The target is a phage tail protein from Enterobacteriaceae.

Target sequence: MNTQLESLTAFFRDNVPARAMVGFTSVMDEMQFIPAAKDLGLEQYRQAVIRYSAVLSWERFPYRICDPRLLFSLMAAWLDDTDRELFDELGINEADPEWDVSVDSEETATVLVSVPMV

Starting nanobody, numbered sequentially along the chain: QVQLVESGGGLVQAGGSLRLSCAASGFTFSRYSMGWYRQAPGKQRELVAAILGQSIHKYADFVKGRFTISRGNAKNTVYLQMNSLSVEDTAVYYCATGGYFRILRPNPFYWGQGTQVTVSS

Folding the sequences together gives this model.
């Protein structure tokens, strides 16, 4: 269903040390069904798309042993490689990722990012 | 029909405690982030606390450890435990529901009706 969210999730799991991924979750947030019928060729036809925010969160992120700037860099790299033409096709204004970082303690932080998907 | 119904407000002396509840219906409660906002007369509505998804808690700076947000999915209810209340906490408190980032702004999907909290000296 949500192949871009699965792709983004796998990308972070492959590139972030496992000990920093213990509190990681990813969800489809604020889902919106958009009628967008189109013949895609190759015997495929699209009736609609799902617009949503991909929210990735890292609870208890161990910032003393894993630099949170790694997360920012990985997101930028993923976005540079991702086809975003559907935003233009549907006339949807594409927003940049939005981050929220809170220090829990001298050992951990909670990091969240929201990124628009279609 | 979505409904958010707050309860537990009232008059309390400074230093006292109150527990607010917000009963939710008409939507899949467990899929949404929940929050408490407050509005004093003549001021803008401001975030007090939010629970993002099921477990991530955010609090306004003025809370300073005095309040605790929690949720009970079996009862479709979000709670705000308020301790060490002061006169500055006097306001109407609103329950809200939204997405992870929308609940952190005064732009949630839905607002409750509000419950008055009055703290006397």
């Amino acid at each position: 269903m949500n192949t871009q969210l699965e792709s983004l999730t796998a990308f972070f799991r492959d590139n972030v040390p496992a000990r920093a991924m213990v509190g990681f979750t990813s969800v489809m947030d604020e889902m919106q069904f958009i009628p967008a019928a189109k013949d895609l060729g190759l015997e495929q036809y699209r009736q609609a798309v799902i617009r949503y925010s991909a929210v990735l969160s890292w609870e208890r992120f161990p910032y003393r042993i894993c630099d949170p700037r790694l997360l920012f860099s990985l997101m930028a790299a993923w976005l540079d490689d991702t086809d975003r033409e559907l935003f233009d096709e549907l006339g949807i204004n594409e927003a940049d990722p939005e981050w929220d970082v809170s220090v829990d303690s001298e050992e951990t932080a909670t990091v969240l990012v929201s990124v628009p998907m279609v | 029909q979505v409904q958010l119904v707050e309860s537990g407000g009232g008059l309390v002396q400074a230093g006292g405690s109150l527990r607010l509840s917000c009963a939710a219906s008409g939507f899949t409660f467990s899929r949404y982030s929940m929050g408490w906002y407050r509005q004093a007369p003549g001021k803008q509505r401001e975030l007090v606390a939010a629970i993002l998804g099921q477990s991530i808690h955010k609090y306004a700076d003025f809370v300073k450890g005095r309040f605790t947000i929690s949720r009970g999915n079996a009862k479709n209810t979000v709670y705000l435990q308020m301790n060490s209340l002061s006169v500055e906490d006097t306001a109407v408190y609103y329950c809200a529901t939204g997405g992870y980032f929308r609940i952190l702004r005064p732009n949630p999907f839905y607002w409750g009706q509000g419950t008055q909290v009055t703290v006397s000296s």

Nothing here is measured in the lab: all structures and all effects on binding are a model's predictions.

## Step 1: F109K

The substitution F109K, in the binder's CDR3 loop, is predicted to be helpful. Phe109 rests against the target's Glu30, while the lysine finds no lasting partner, so the contacts alone don't explain the gain. A positive charge may simply suit this acidic neighborhood better than a hydrophobic ring does. This variant becomes the running best.

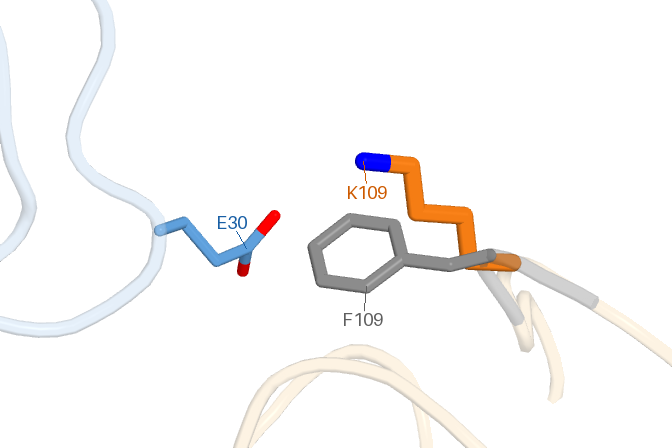
F109K beside target Glu30, with the old side chain in gray, the new one in orange and the target in blue. In every panel, a dashed line is a polar contact in that particular model; the description keeps to bonds found in a majority of the models.

## Step 2: H57A

In CDR2, H57A is expected to hurt badly. His57 has no stable contact with the target, yet with alanine there the model cannot place the nanobody reliably. The histidine might support the shape of its own loop, though the contacts give no answer. The running best keeps it.

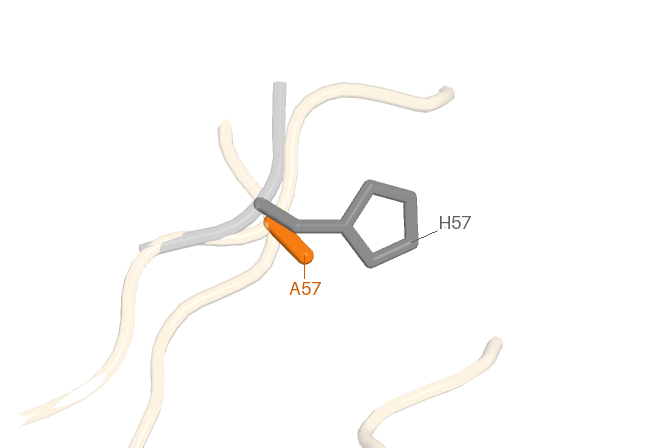
H57A, with the variant laid onto the earlier pose and no target residue near enough to draw.

## Step 3: L52F

L52F, also in CDR2, is computed to be strongly unfavorable and is dropped. Leu52 only grazes the target's Leu112, and the phenylalanine variant has no convincing binding mode. A light contact can look like room to grow, but a broad, rigid ring probably does not fit here.

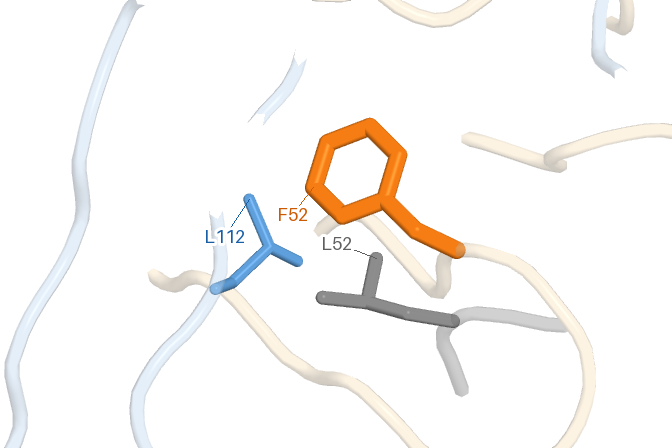
L52F next to target Leu112.

## Step 4: G99I

The CDR3 substitution G99I is predicted to be very harmful. Gly99 just brushes the target's Asp29 and Glu30, and with isoleucine the docking becomes uncertain. Glycine takes almost no space and allows unusual backbone angles, so a branched side chain could crowd the site or distort the loop. Gly99 stays.

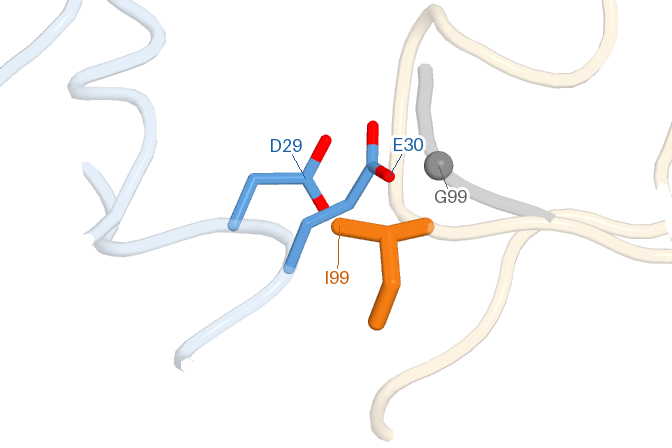
G99I laid onto the earlier pose, near target Asp29 and Glu30.

## Step 5: Y100F

Y100F removes a single hydroxyl from CDR3 and is expected to hurt a great deal. The binder's Tyr100 lies against Val27, Asp29 and Val55 on the target's strands, and its backbone hydrogen-bonds to Asp29. Phenylalanine yields no dependable pose. The polar tip may help seat the ring on this partly charged, partly hydrophobic surface, and the tyrosine is retained.

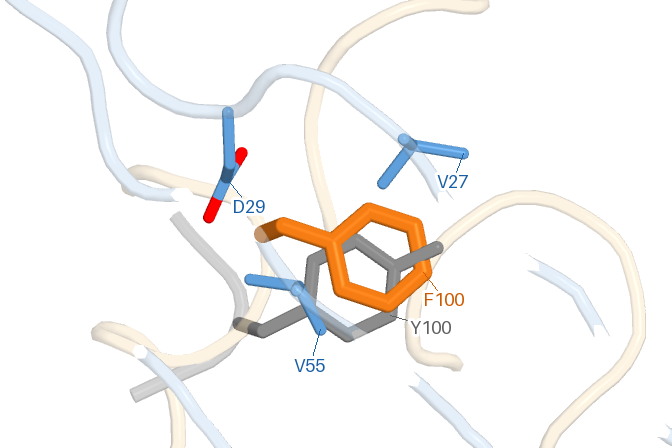
Y100F overlaid on the earlier pose, with target Val27, Asp29 and Val55.

## Step 6: F101P

One position along, F101P is computed to be highly unfavorable. The binder's Phe101 covers a broad patch of the target: Glu98, Trp99 and Asp100 on one strand, and Leu112, Val113 and Ser114 on another. Proline gives up the aromatic ring and constrains the backbone, and either change could be why no clear complex emerges. The variant is set aside.

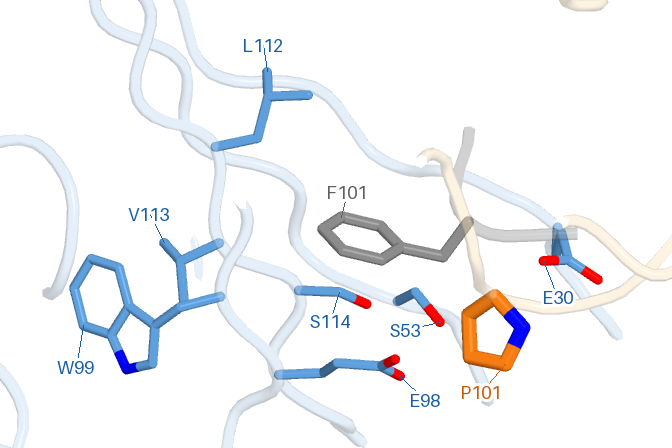
F101P laid onto the earlier pose, among target residues including Glu98, Trp99, Leu112 and Ser114.

## Step 7: F101N

Asparagine at the same site, F101N, is predicted to be very harmful too. The model again cannot settle on a placement. Since asparagine lacks proline's backbone restriction, the likelier common cause is the loss of a large nonpolar face against the target's strands. Phe101 remains.

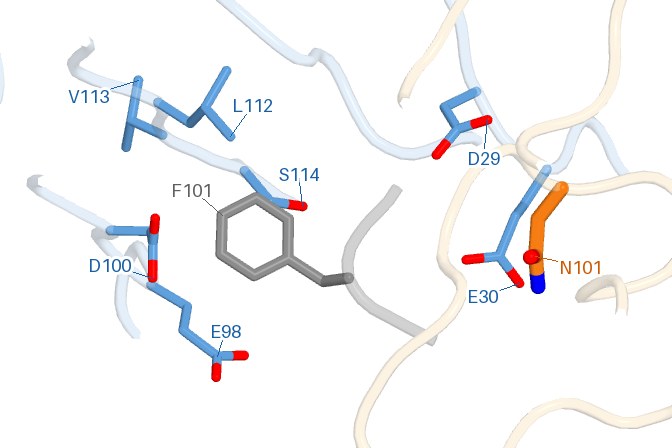
F101N overlaid on the earlier pose, with target residues including Glu98, Asp100, Leu112 and Ser114.

## Step 8: P106G

Further along CDR3, P106G is expected to help. Neither proline nor glycine keeps in touch with the target, so any benefit appears to be indirect. Exchanging the most constrained residue for the most flexible may let neighbors such as the binder's Leu104 and Arg105 settle more comfortably. The running best now carries F109K and P106G.

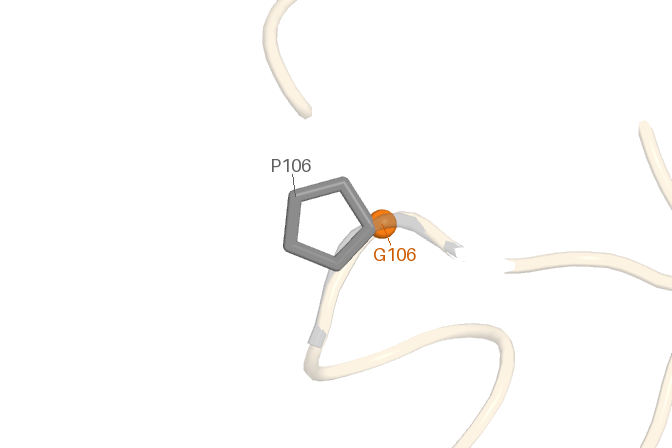
P106G, with no target residue close enough to show.

## Step 9: H57A with Gly106

Repeated on the new running best, H57A is again computed to be strongly unfavorable and is not kept. Neither residue engages the target steadily, but the nearby binder residue Ser55 loses its hydrogen bond to target Glu59. That fits the idea that His57 holds CDR2 in a shape that lets other residues make the contacts.

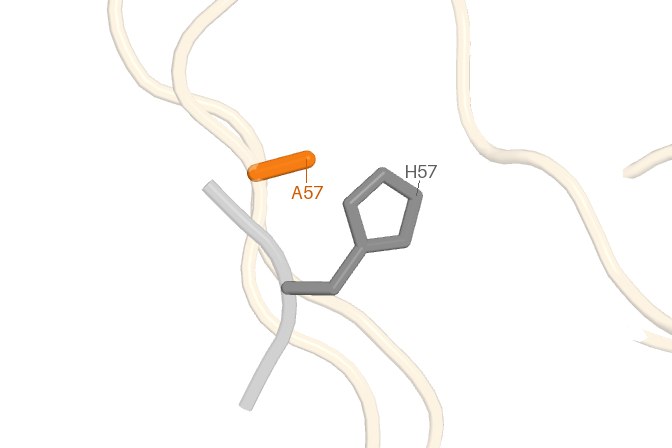
H57A, with no target residue within drawing range.

## Step 10: F101M

F101M is predicted to be very harmful. Methionine still reaches the target's Glu98 and Ser114, but lets go of Trp99, Asp100, Leu112 and Val113. The nanobody shifts, bringing its Leu52 against target Val27, Asp29 and Val55. Meanwhile its Ser55 and Ile56 leave target Glu59, and its Tyr100 leaves target Val27.

Hydrophobicity alone seems insufficient: like proline and asparagine, methionine lacks the flat face of phenylalanine. The running best is unchanged.

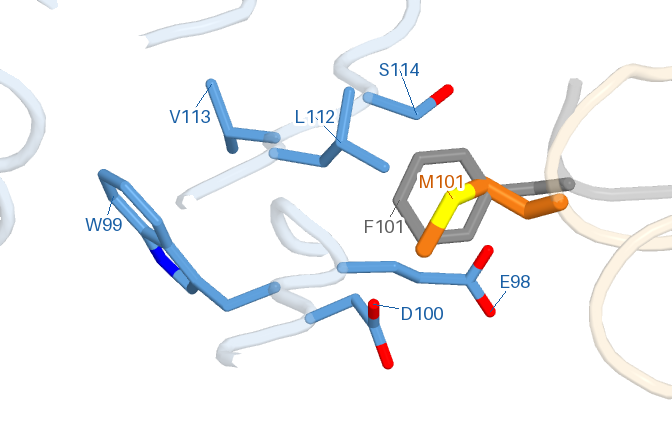
F101M against target Glu98, Trp99, Asp100, Leu112, Val113 and Ser114.

## Step 11: Y100F with Gly106

On this background Y100F is expected to hurt, though the setback is smaller than in step 5. The backbone hydrogen bond to target Asp29 survives, but the ring trades Val27, Asp29 and Val55 for the target's Leu112 as the binder moves.

Binder Ser33 gains a hydrogen bond to target Asp29, and binder Leu52 meets Val27 and Asp29. In exchange, the binder's Ser55 and Ile56 lose target Glu59, and its Arg102 stops leaning on target Glu30. The hydroxyl appears to favor the original seating, so Tyr100 stays.

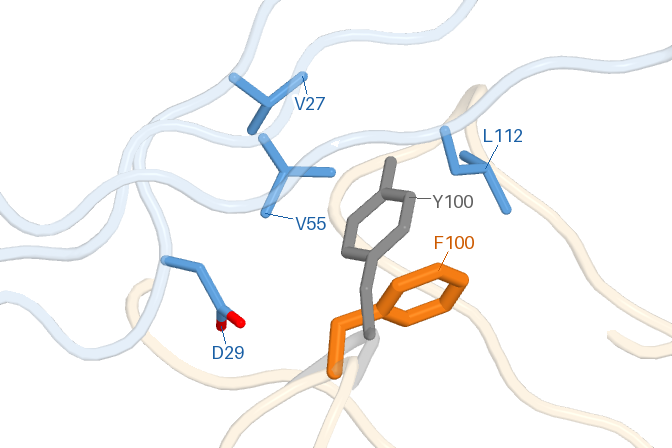
Y100F with target Val27, Asp29, Val55 and Leu112.

## Step 12: L104F

L104F, in CDR3, is computed to be highly unfavorable. Leu104 sits against the target's Asp100, and with phenylalanine there is no trustworthy arrangement of the two proteins. The ring may be too bulky for a spot where the binder's Lys58, Phe101 and Arg105 also converge on Asp100. The leucine is kept.

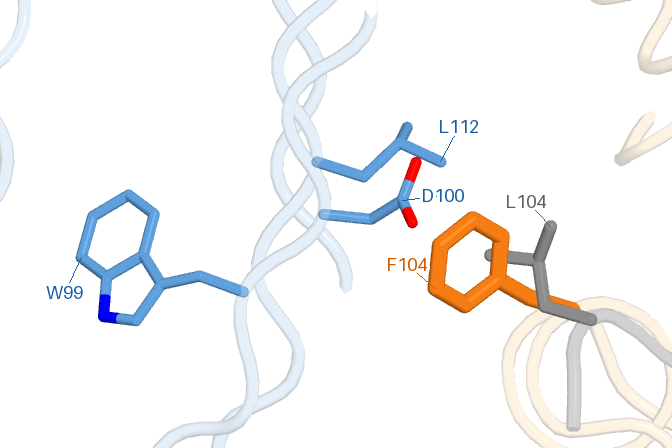
L104F laid onto the earlier pose, near target Trp99, Asp100 and Leu112.

## Step 13: I56H

Back in CDR2, I56H is expected to hurt severely and is discarded. Ile56 nestles against Glu59 in a target loop, whereas the histidine variant cannot be placed with confidence. Glutamate has a nonpolar stem beneath its charge, and an aliphatic side chain plausibly fits along it better than a polar ring.

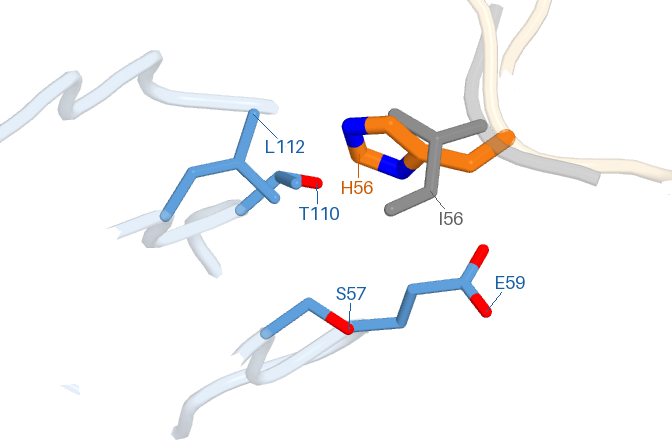
I56H overlaid on the earlier pose, with target Ser57, Glu59, Thr110 and Leu112.

## Step 14: F101S

The substitution F101S is predicted to be very harmful. The broad contact that Phe101 makes across the target's strands gives way to an ill-defined complex. Small, polar serine presumably leaves that patch uncovered, in line with the other replacements that lack an aromatic ring. Phe101 holds its place.

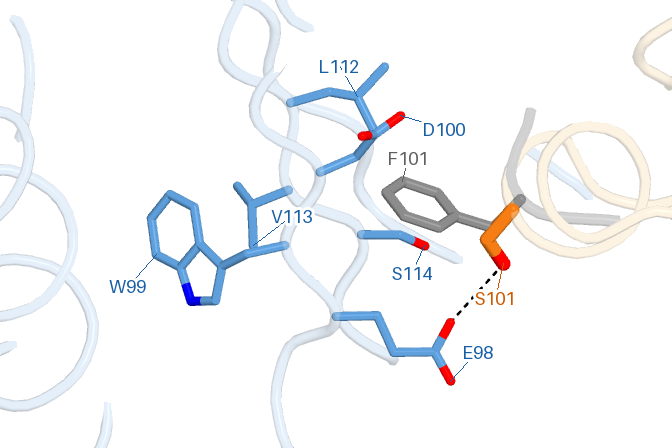
F101S facing target Glu98, Trp99, Asp100, Leu112, Val113 and Ser114.

## Step 15: L104I

L104I is predicted to be harmless, coming out about level with the running best. Isoleucine rests on the target's Asp100 just as leucine does. Taken with L104F, this suggests that the position accepts different branching more readily than extra bulk. With no clear gain, Leu104 is carried forward.

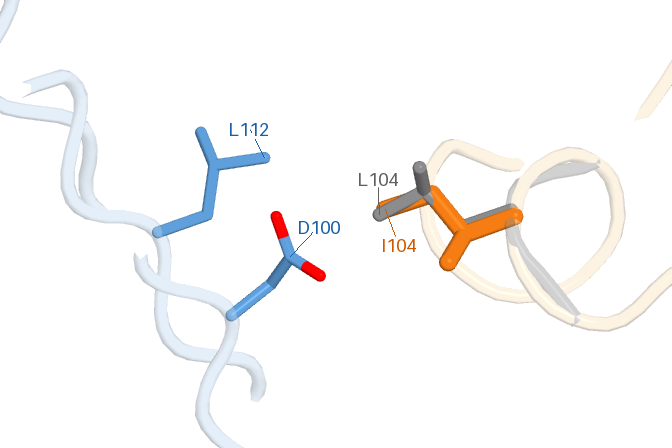
L104I beside target Asp100 and Leu112.

## Step 16: G99S

G99S is computed to be unfavorable. Where glycine only skims the target's Asp29 and Glu30, serine presses on Glu30 and hydrogen-bonds to it. However, the binder's Arg102 loses its own packing against that glutamate, so the new contact may displace a more useful one. The penalty is milder than for isoleucine, as one would expect if space is tight. Gly99 is retained.

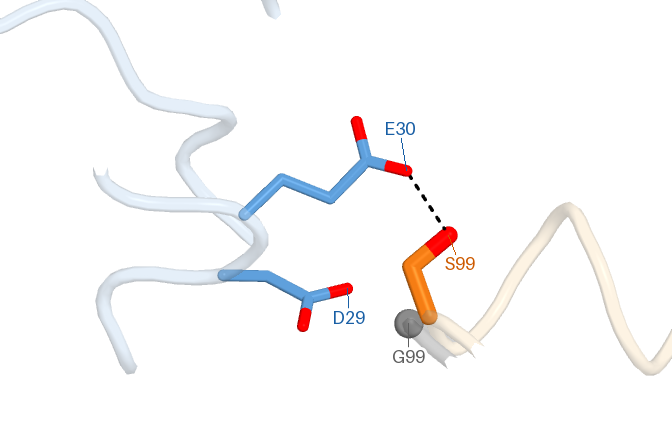
G99S next to target Asp29 and Glu30.

## Step 17: K58D

Reversing a charge in CDR2 with K58D is expected to hurt badly. Lys58 forms a salt bridge with the target's Asp100 and a hydrogen bond to its Ser102. Aspartate keeps neither, and is probably repelled by Asp100.

The nanobody repositions. Its Arg31 makes a backbone-to-backbone hydrogen bond with target Glu30 and touches target Met31, and its Tyr32 meets Glu30. Binder Ser55 and Ile56 lose target Glu59, and binder Tyr100 loses target Val27. The new contacts do not appear to compensate, and Lys58 stays.

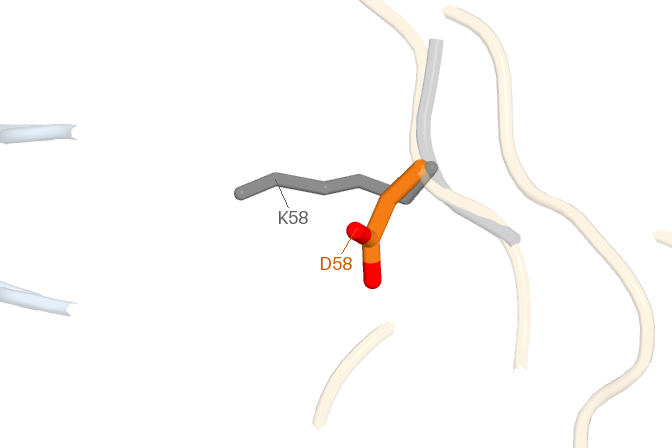
K58D, with the old binder laid onto the new pose and no target residue near enough to draw.

## The best design of the series

The top-ranked variant combines F109K and P106G. It is computed to be far more favorable than the start, and its interface is predicted with moderate confidence.

Final sequence: QVQLVESGGGLVQAGGSLRLSCAASGFTFSRYSMGWYRQAPGKQRELVAAILGQSIHKYADFVKGRFTISRGNAKNTVYLQMNSLSVEDTAVYYCATGGYFRILRGNPKYWGQGTQVTVSS

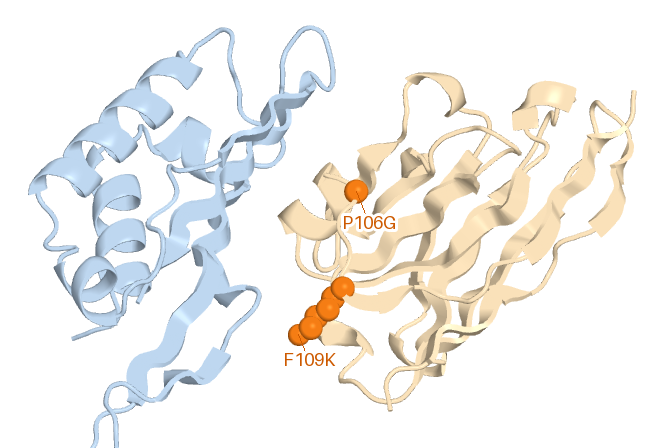
The whole final complex, with the target in pale blue, the binder in pale orange and the F109K and P106G sites as orange spheres.

## What this target wants from a binder

The predictions favor an aromatic core in CDR3, laid across the target's strands. Position 101 does best as phenylalanine, covering target Glu98 to Asp100 and Leu112 to Ser114. Position 100 does best as tyrosine, hydroxyl included, against target Val27, Asp29 and Val55.

Around that core, they favor positive side chains that meet the target's acidic ones. Binder Lys58 pairs with Asp100, Arg102 with Glu30, and Arg105 with Glu98 and Asp100, while also hydrogen-bonding to the backbone of target Trp99. Only Lys58 is tested by substitution, so the case for the arginines rests on the modelled structure. The binder's Ser55 and Ile56 add a hydrogen bond and aliphatic packing at target Glu59, and either leucine or isoleucine serves at binder position 104.

Binder residues with little or no direct contact matter as well: the predictions prefer histidine at 57, glycine at 99 and 106, and lysine at 109. They argue against phenylalanine at 52 or 104, histidine at 56, added bulk at 99, a negative charge at 58 and the loss of the aromatic ring at 101.